# Minibinder variants against a bacterial hydrolase

Target, a bacterial hydrolase: MSTALIIVDIQNDYFKNGRMELVNPDKAATNAAKVLDWFRQNNKENIFHVQHIAADPALGFFLPDTKGAEIHETVQPLENEIMIIKHFPNSFLETDLESKLKEKGITKVIVVGMMTHMCIDATVRAAVDLGYETTLIEDACATRDMSYEGKTVTAEQVHYAFVSALNGMYCDVKSTEDFLQQN

Starting binder: MVRYEDLTPLGQRMARAIKDDGNYFWFYFEVRRHPDRDEDFEPLFEFLLDNPEYSGEYLPHIEALYASWRARQ

Here is the predicted structure of the unmutated complex.
């Protein structure tokens, strides 16, 4: 039985001086790094870095060959770790992610990253629909303010609304501390 | 000149989402995922390019996306 870590879109454009700065991205990245460190010490063959690269510059961030598209230093990939390039929010869509997970016999995935309401939500739901037992480390995720019909929803409210919708029904939601204590 | 009323129901929803909610990224990813929806997208692009109160801060992005979408082959 094999478990993989999937790190989604922890990239420089989501941080200070980036093109799409999130709310408190450094705290989420620090927590993601703790989970990554645990995997490097306990399960180093099963670490997947998902990097979003804009297929079209009209996206406005994660542009090819820019600093903004580079993975943030807190979760800097090592040479032996697996890189997945995606162009849509769902990390499985038109990528090698599922084939590589199957090749390694993975049946469980741990998800960290950004943004909670977009790439994380899409990736978790896709993983579960594909049959993976899925855990989301919620305090290793970050997002931004959103609005609907002129009503602003803060990043914190967005985050917990999406986390609560996923918890139980789709996946097991844990904190970084709970993950580290239980492993 | 394409008017709001000339858009498909999907086009109207997307135009309002951009104007009211700043939700340009739904449009961006929909165009990328389903580029062959000319019926929805041709009039929507024309409308957004002609109506900056809908496009807002995303007008330059929409210009770039339109150029790419027209060049798809």
């Amino acid at each position: 039985m094999s478990t993989a870590l999937i790190i989604v879109d922890i990239q420089n454009d989501y941080f200070k001086n980036g093109r799409m700065e999130l709310v408190n991205p450094d705290k989420a990245a620090t927590n993601a790094a703790k989970v990554l460190d645990w995997f490097r010490q306990n399960n180093k063959e099963n670490i997947f870095h998902v990097q979003h690269i804009a297929a079209d510059p009209a996206l406005g961030f994660f542009l090819p060959d820019t600093k903004g598209a580079e993975i943030h230093e807190t979760v800097q990939p090592l040479e032996n770790e697996i890189m997945i390039i995606k162009h849509f929010p769902n990390s499985f869509l038109e990528t090698d992610l599922e084939s590589k997970l199957k090749e390694k016999g993975i049946t469980k995935v741990i998800v960290v990253g950004m943004m909670t309401h977009m790439c994380i939500d899409a990736t978790v739901r896709a993983a579960v629909d594909l049959g993976y037992e899925t855990t989301l480390i919620e305090d290793a995720c970050a997002t931004r303010d959103m609005s609907y019909e002129g009503k602003t929803v803060t990043a914190e409210q967005v985050h917990y609304a999406f986390v609560s919708a996923l918890n139980g029904m789709y996946c097991d939601v844990k904190s970084t501390e709970d993950f580290l204590q239980q492993n | 000149m394409v008017r709001y009323e000339d858009l498909t129901p999907l086009g109207q929803r997307m135009a309002r989402a951009i104007k009211d909610d700043g939700n340009y990224f739904w449009f961006y990813f929909e165009v990328r995922r389903h580029p062959d929806r000319d019926e929805d997208f041709e009039p929507l692009f024309e409308f957004l390019l002609d109506n900056p109160e809908y496009s807002g801060e995303y007008l330059p992005h929409i210009e770039a996306l339109y150029a790419s979408w027209r060049a798809r082959q």

All structures and binding outcomes here are computed predictions, not measurements.

## Round 1: L65I

Binder Leu65, in helix 4, rests against target Ala58. Can its isomer isoleucine do the same job?

Prediction: The variant is far less likely to bind, by the model, and is dropped. No reliable bound arrangement emerges. Isoleucine branches next to the backbone, which may suit this helical site poorly.

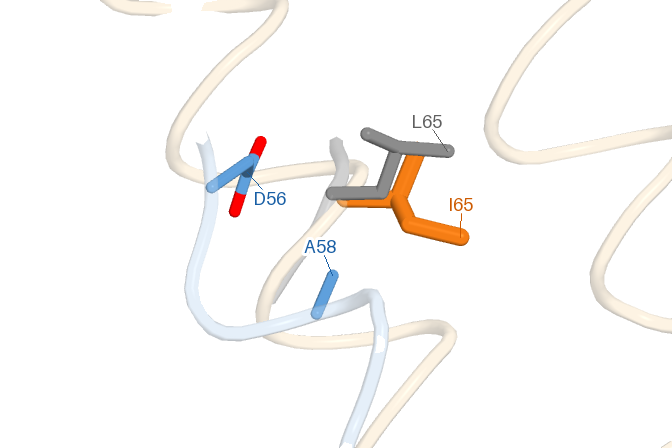
L65I near target Asp56 and Ala58, with the old side chain gray, the new one orange and target residues blue. In every panel, a dashed line is a polar contact in that particular model; a bond that most other predictions lack is treated as absent in the text.

## Round 2: R32L

Binder Arg32, in helix 2, lies against target Phe88. What happens with leucine there?

Prediction: The modelled interaction gets stronger, and R32L enters the running best. Leu32 keeps the Phe88 contact, although binder Ala64 loses touch with target Ala58. A compact nonpolar side chain probably suits the ring better than a long charged one.

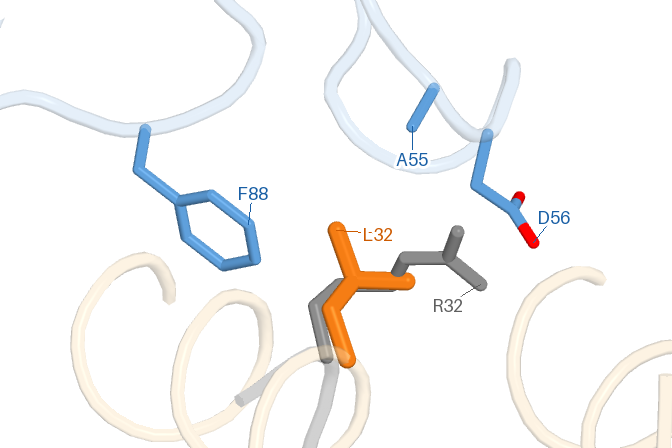
R32L beside target Ala55, Asp56 and Phe88.

## Round 3: D21F/S68R

Binder Asp21 touches target Ser147 and Tyr148 and hydrogen-bonds to the Glu149 backbone, while binder Ser68 hydrogen-bonds to target Asp56. How do phenylalanine and arginine compare?

Prediction: The score hardly moves, so neither is kept. Phe21 contacts only Tyr148, while Arg68 forms a salt bridge with Asp56 and touches target Pro57. Binder Phe25 and His61 gain contacts with target Met118 and Ala58, respectively. Gains and losses may cancel.

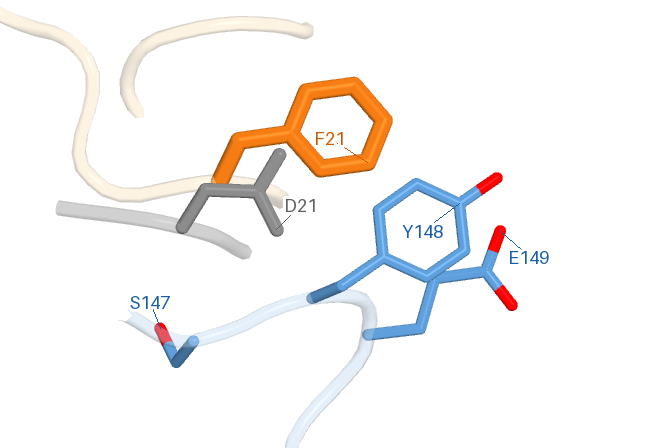
D21F beside target Ser147, Tyr148 and Glu149.

## Round 4: Y28K/H61L

Binder Tyr28 lies across target Asp56, Ala58 and Leu59, hydrogen-bonding to the Asp56 backbone, while binder His61 only grazes that loop. What if they become lysine and leucine?

Prediction: The pair is predicted to be very harmful and is discarded. The model cannot place the binder reliably. Losing the tyrosine ring is a plausible cause, but this round cannot separate the edits.

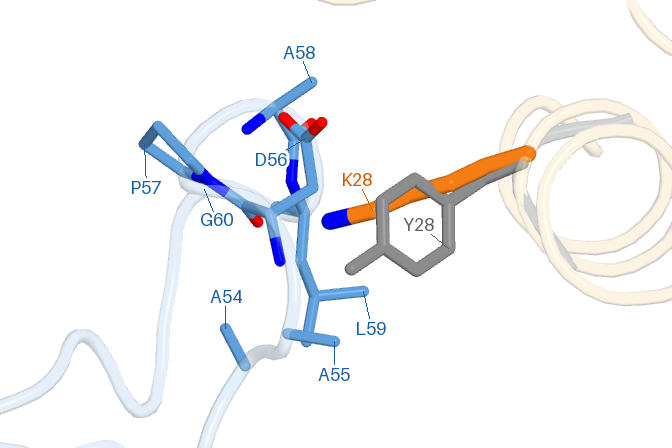
Y28K, laid onto the earlier design's pose, beside target Ala54 through Gly60.

## Round 5: Y28V

Can valine, as the only edit, replace binder Tyr28 against target Asp56, Ala58 and Leu59?

Prediction: This variant is far inferior by the score, so Tyr28 stays. Again no dependable complex forms. Like lysine, valine lacks the broad ring and hydroxyl that seem to hold this loop.

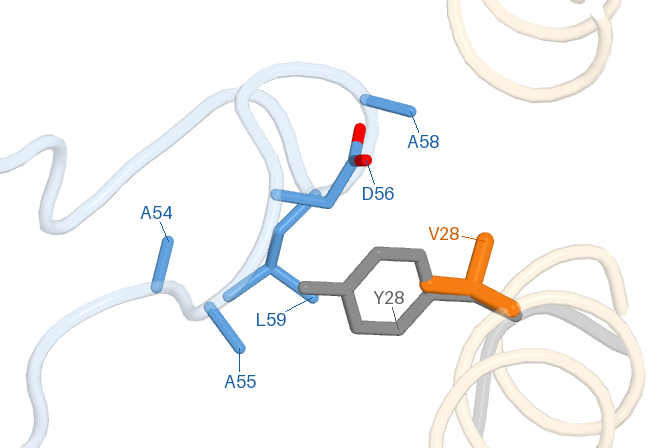
Y28V beside target Asp56, Ala58 and Leu59.

## Round 6: S68H

Binder Ser68 hydrogen-bonds to target Asp56. Does histidine make a difference?

Prediction: The edit is predicted to be harmless but brings no gain, and Ser68 remains. His68 keeps the bond and adds packing against target Asp56 and Pro57. A small polar partner for Asp56 appears sufficient.

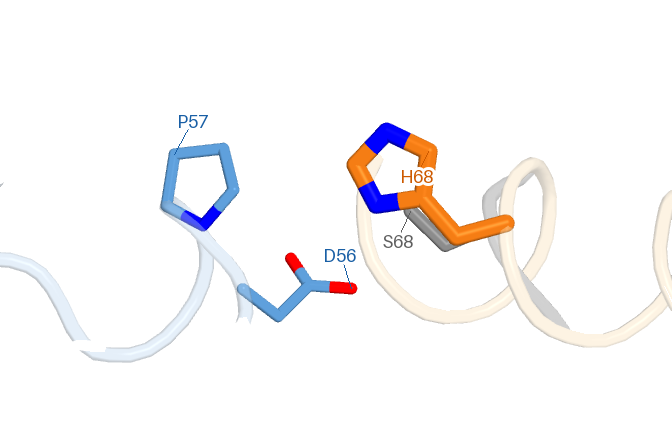
S68H beside target Asp56 and Pro57.

## Round 7: Y24F/H61N

Binder Tyr24 touches target Ala58 and hydrogen-bonds to its backbone, while binder His61 skims target Ala58 through Gly60. What do phenylalanine and asparagine change?

Prediction: By the model, this design is more likely to bind, and it becomes the running best. Phe24 still touches Ala58, and Asn61 takes over the backbone bond. Binder Ala64 regains Ala58, while binder Phe29 loses target Leu59. Dividing packing and bonding between residues may fit the loop better, though neither edit is tested alone.

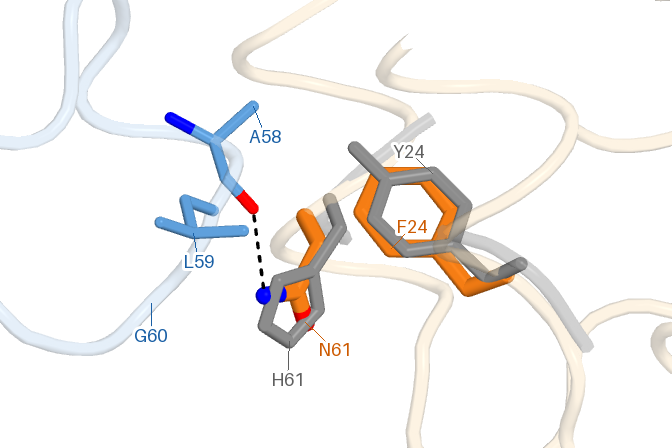
Y24F and H61N beside target Ala58, Leu59 and Gly60.

## Round 8: F29Y

Binder Phe29 sits against target Phe88 and Pro89. Does adding a hydroxyl matter?

Prediction: The modelled interaction is essentially unchanged, so Phe29 stays. Tyr29 keeps those contacts, hydrogen-bonds to target His52 and reaches Met118, while binder Asp21 gains a bond to the target's Tyr148 backbone. The cost of stripping water from the hydroxyl may offset these gains.

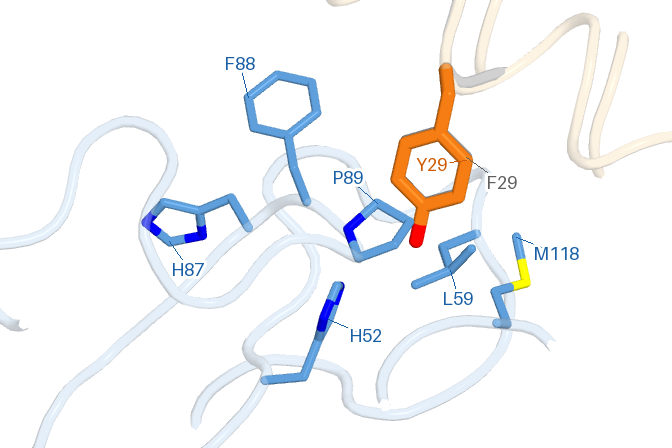
F29Y beside target His52, Phe88, Pro89 and Met118.

## Round 9: L65V

Binder Leu65 still contacts target Ala58. How does the smaller valine fare?

Prediction: The modelled interaction gets much weaker, and the edit is dropped. Val65 scarcely reaches target Asp56 and Ala58, and new contacts from binder helix 2 do not compensate. Valine shares isoleucine's early branching, again suggesting that leucine's shape matters.

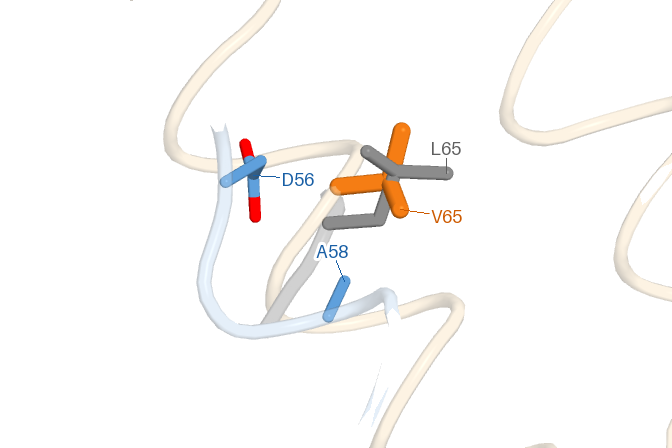
L65V beside target Asp56 and Ala58.

## Round 10: N61Q

Binder Asn61 hydrogen-bonds to the backbone of target Ala58. What if its amide sits one carbon farther out?

Prediction: Glutamine is inferior by the score, so Asn61 remains. Gln61 bonds to the backbones of target Ala58 and Leu59 and leans on Ala58, so contacts do not explain the decline. A longer, more flexible side chain may cost more to hold still.

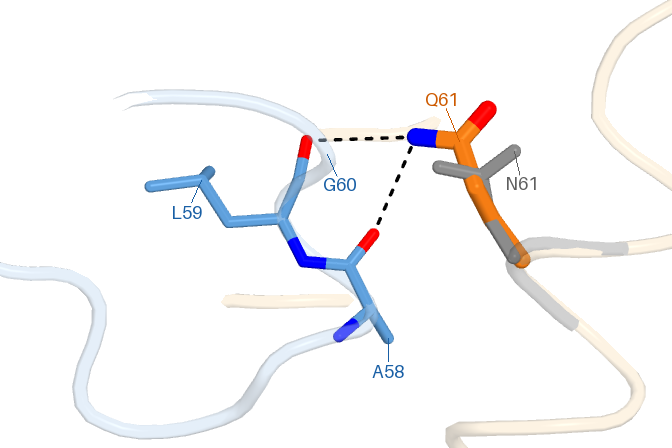
N61Q beside target Ala58, Leu59 and Gly60.

## Round 11: F29Y/L65I

Binder Phe29 meets target Phe88 and Pro89, and binder Leu65 meets target Ala58. How do tyrosine and isoleucine behave together?

Prediction: The combination is predicted to be harmful and is set aside. Those contacts persist, and Tyr29 also touches and hydrogen-bonds to target His52. Because F29Y alone is neutral on the same running best, isoleucine is the likelier cause.

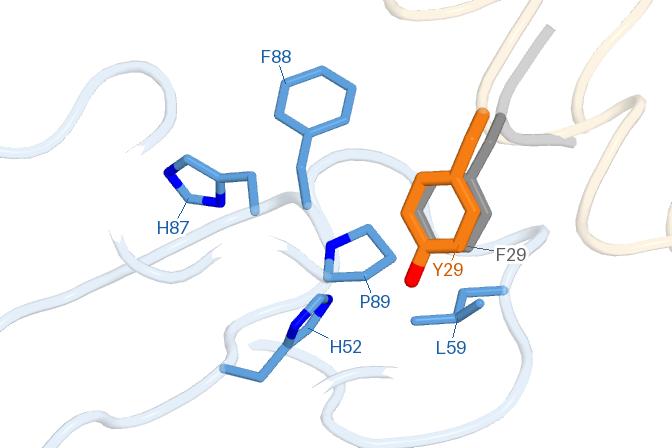
F29Y beside target His52, Phe88 and Pro89.

## Round 12: F25L/A64L

Binder Phe25 nestles against target Met20, Leu59 and Phe61, while binder Ala64 touches target Ala58. What if both become leucine?

Prediction: The pair is predicted to be helpful and joins the running best. Leu25 trades the old contacts for target Met118, and Leu64 covers target Pro57 as well as Ala58. Broader nonpolar coverage of the loop may contribute, but neither edit can be credited separately.

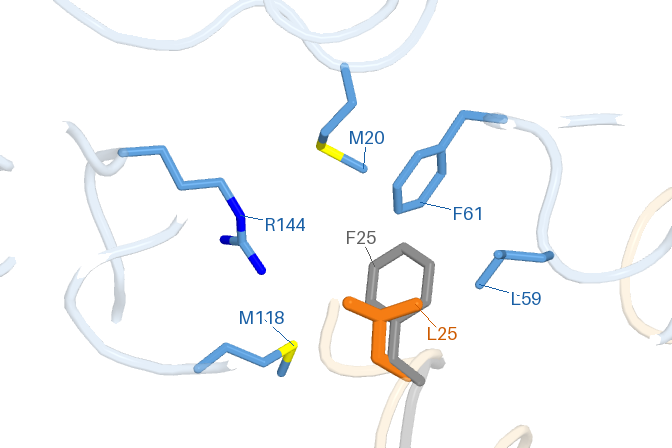
F25L beside target Met20, Leu59, Phe61 and Met118.

## Round 13: D21M/N61E

Binder Asp21 now hydrogen-bonds to target Ser147 and the backbone from Tyr148 to Gly150, and binder Asn61 to the target's Ala58 backbone. Can methionine and glutamate stand in?

Prediction: Binding becomes far less likely, by the model, and both are rejected. Met21 merely touches Tyr148 and Glu61 touches Ala58, with those hydrogen bonds gone. Methionine cannot mimic a carboxylate, and glutamate cannot donate a bond as asparagine does, so either could be responsible.

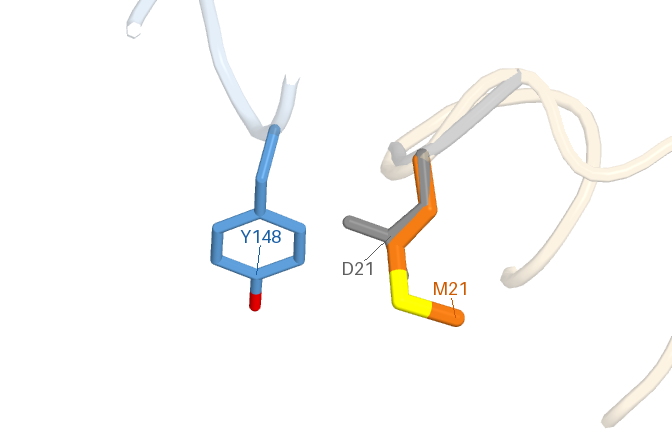
D21M beside target Tyr148, with the old binder laid onto the new pose.

## Round 14: M14L/N61R

Binder Met14 has no lasting target contact, whereas binder Asn61 bonds to the target's Ala58 backbone. What follows from leucine and arginine?

Prediction: The modelled interaction gets weaker, leaving the running best unchanged. Leu14 also lacks steady contact, Arg61 bonds to the backbones of target Ala58 and Leu59, and binder Phe29 regains Leu59. As with glutamine, extra length at position 61 may be costly, though M14L could also matter.

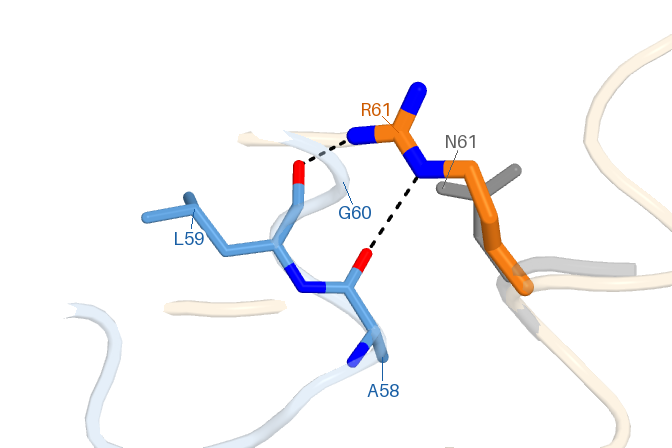
N61R beside target Ala58, Leu59 and Gly60.

## Round 15: L25M

Binder Leu25 touches target Met118. What does unbranched methionine do there?

Prediction: The designs are about level by the score, and Leu25 stays. Met25 reaches target Leu59 and Phe61 as well as Met118, suggesting that this nonpolar patch accepts several shapes without rewarding extra contact.

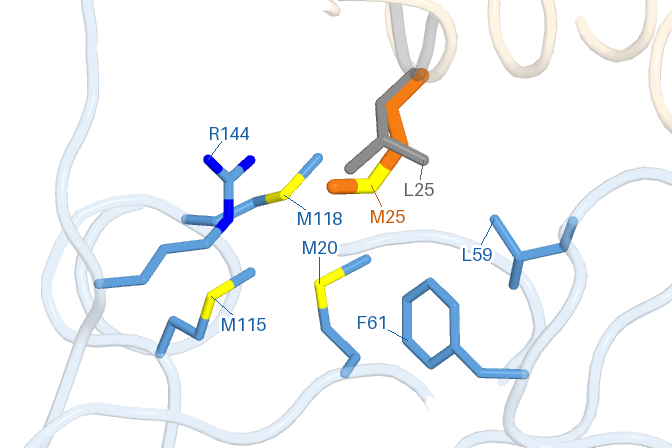
L25M beside target Leu59, Phe61 and Met118.

## What does this target want from a binder?

The overall best carries Y24F/F25L/R32L/H61N/A64L and is, by the model, far more likely to bind than the start.

Final binder: MVRYEDLTPLGQRMARAIKDDGNFLWFYFEVLRHPDRDEDFEPLFEFLLDNPEYSGEYLPNIELLYASWRARQ

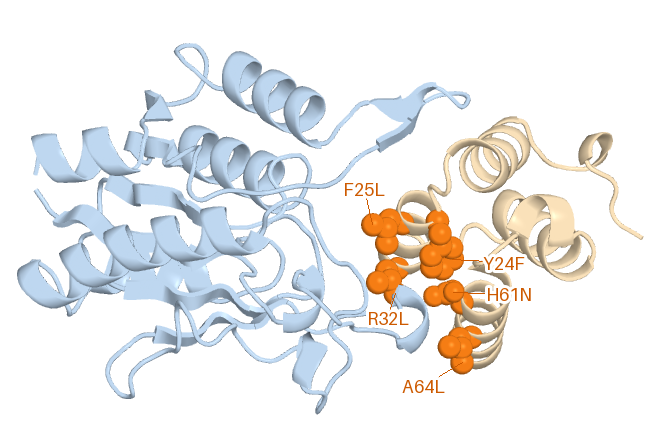
The final complex, with the target pale blue, the binder pale orange and side chains that differ from the start as orange spheres.

The predictions favor a close fit around the target's loop from Asp56 to Leu59. On the binder, that means tyrosine at 28 and a short amide at 61 for backbone hydrogen bonds, nonpolar packing from Phe24, Leu64 and Leu65, and a hydrogen-bond donor at 68. They also favor binder Phe29 and Leu32 against target Phe88, which binder Arg33 touches too, and a nonpolar residue at 25 near target Met118. Binder Asp21 supplies hydrogen bonds to target Ser147 through Gly150, though its contribution is never isolated.

The predictions argue against replacing the ring at binder position 28, putting isoleucine or valine at 65, or lengthening Asn61. Extra contacts alone do not guarantee stronger predicted binding.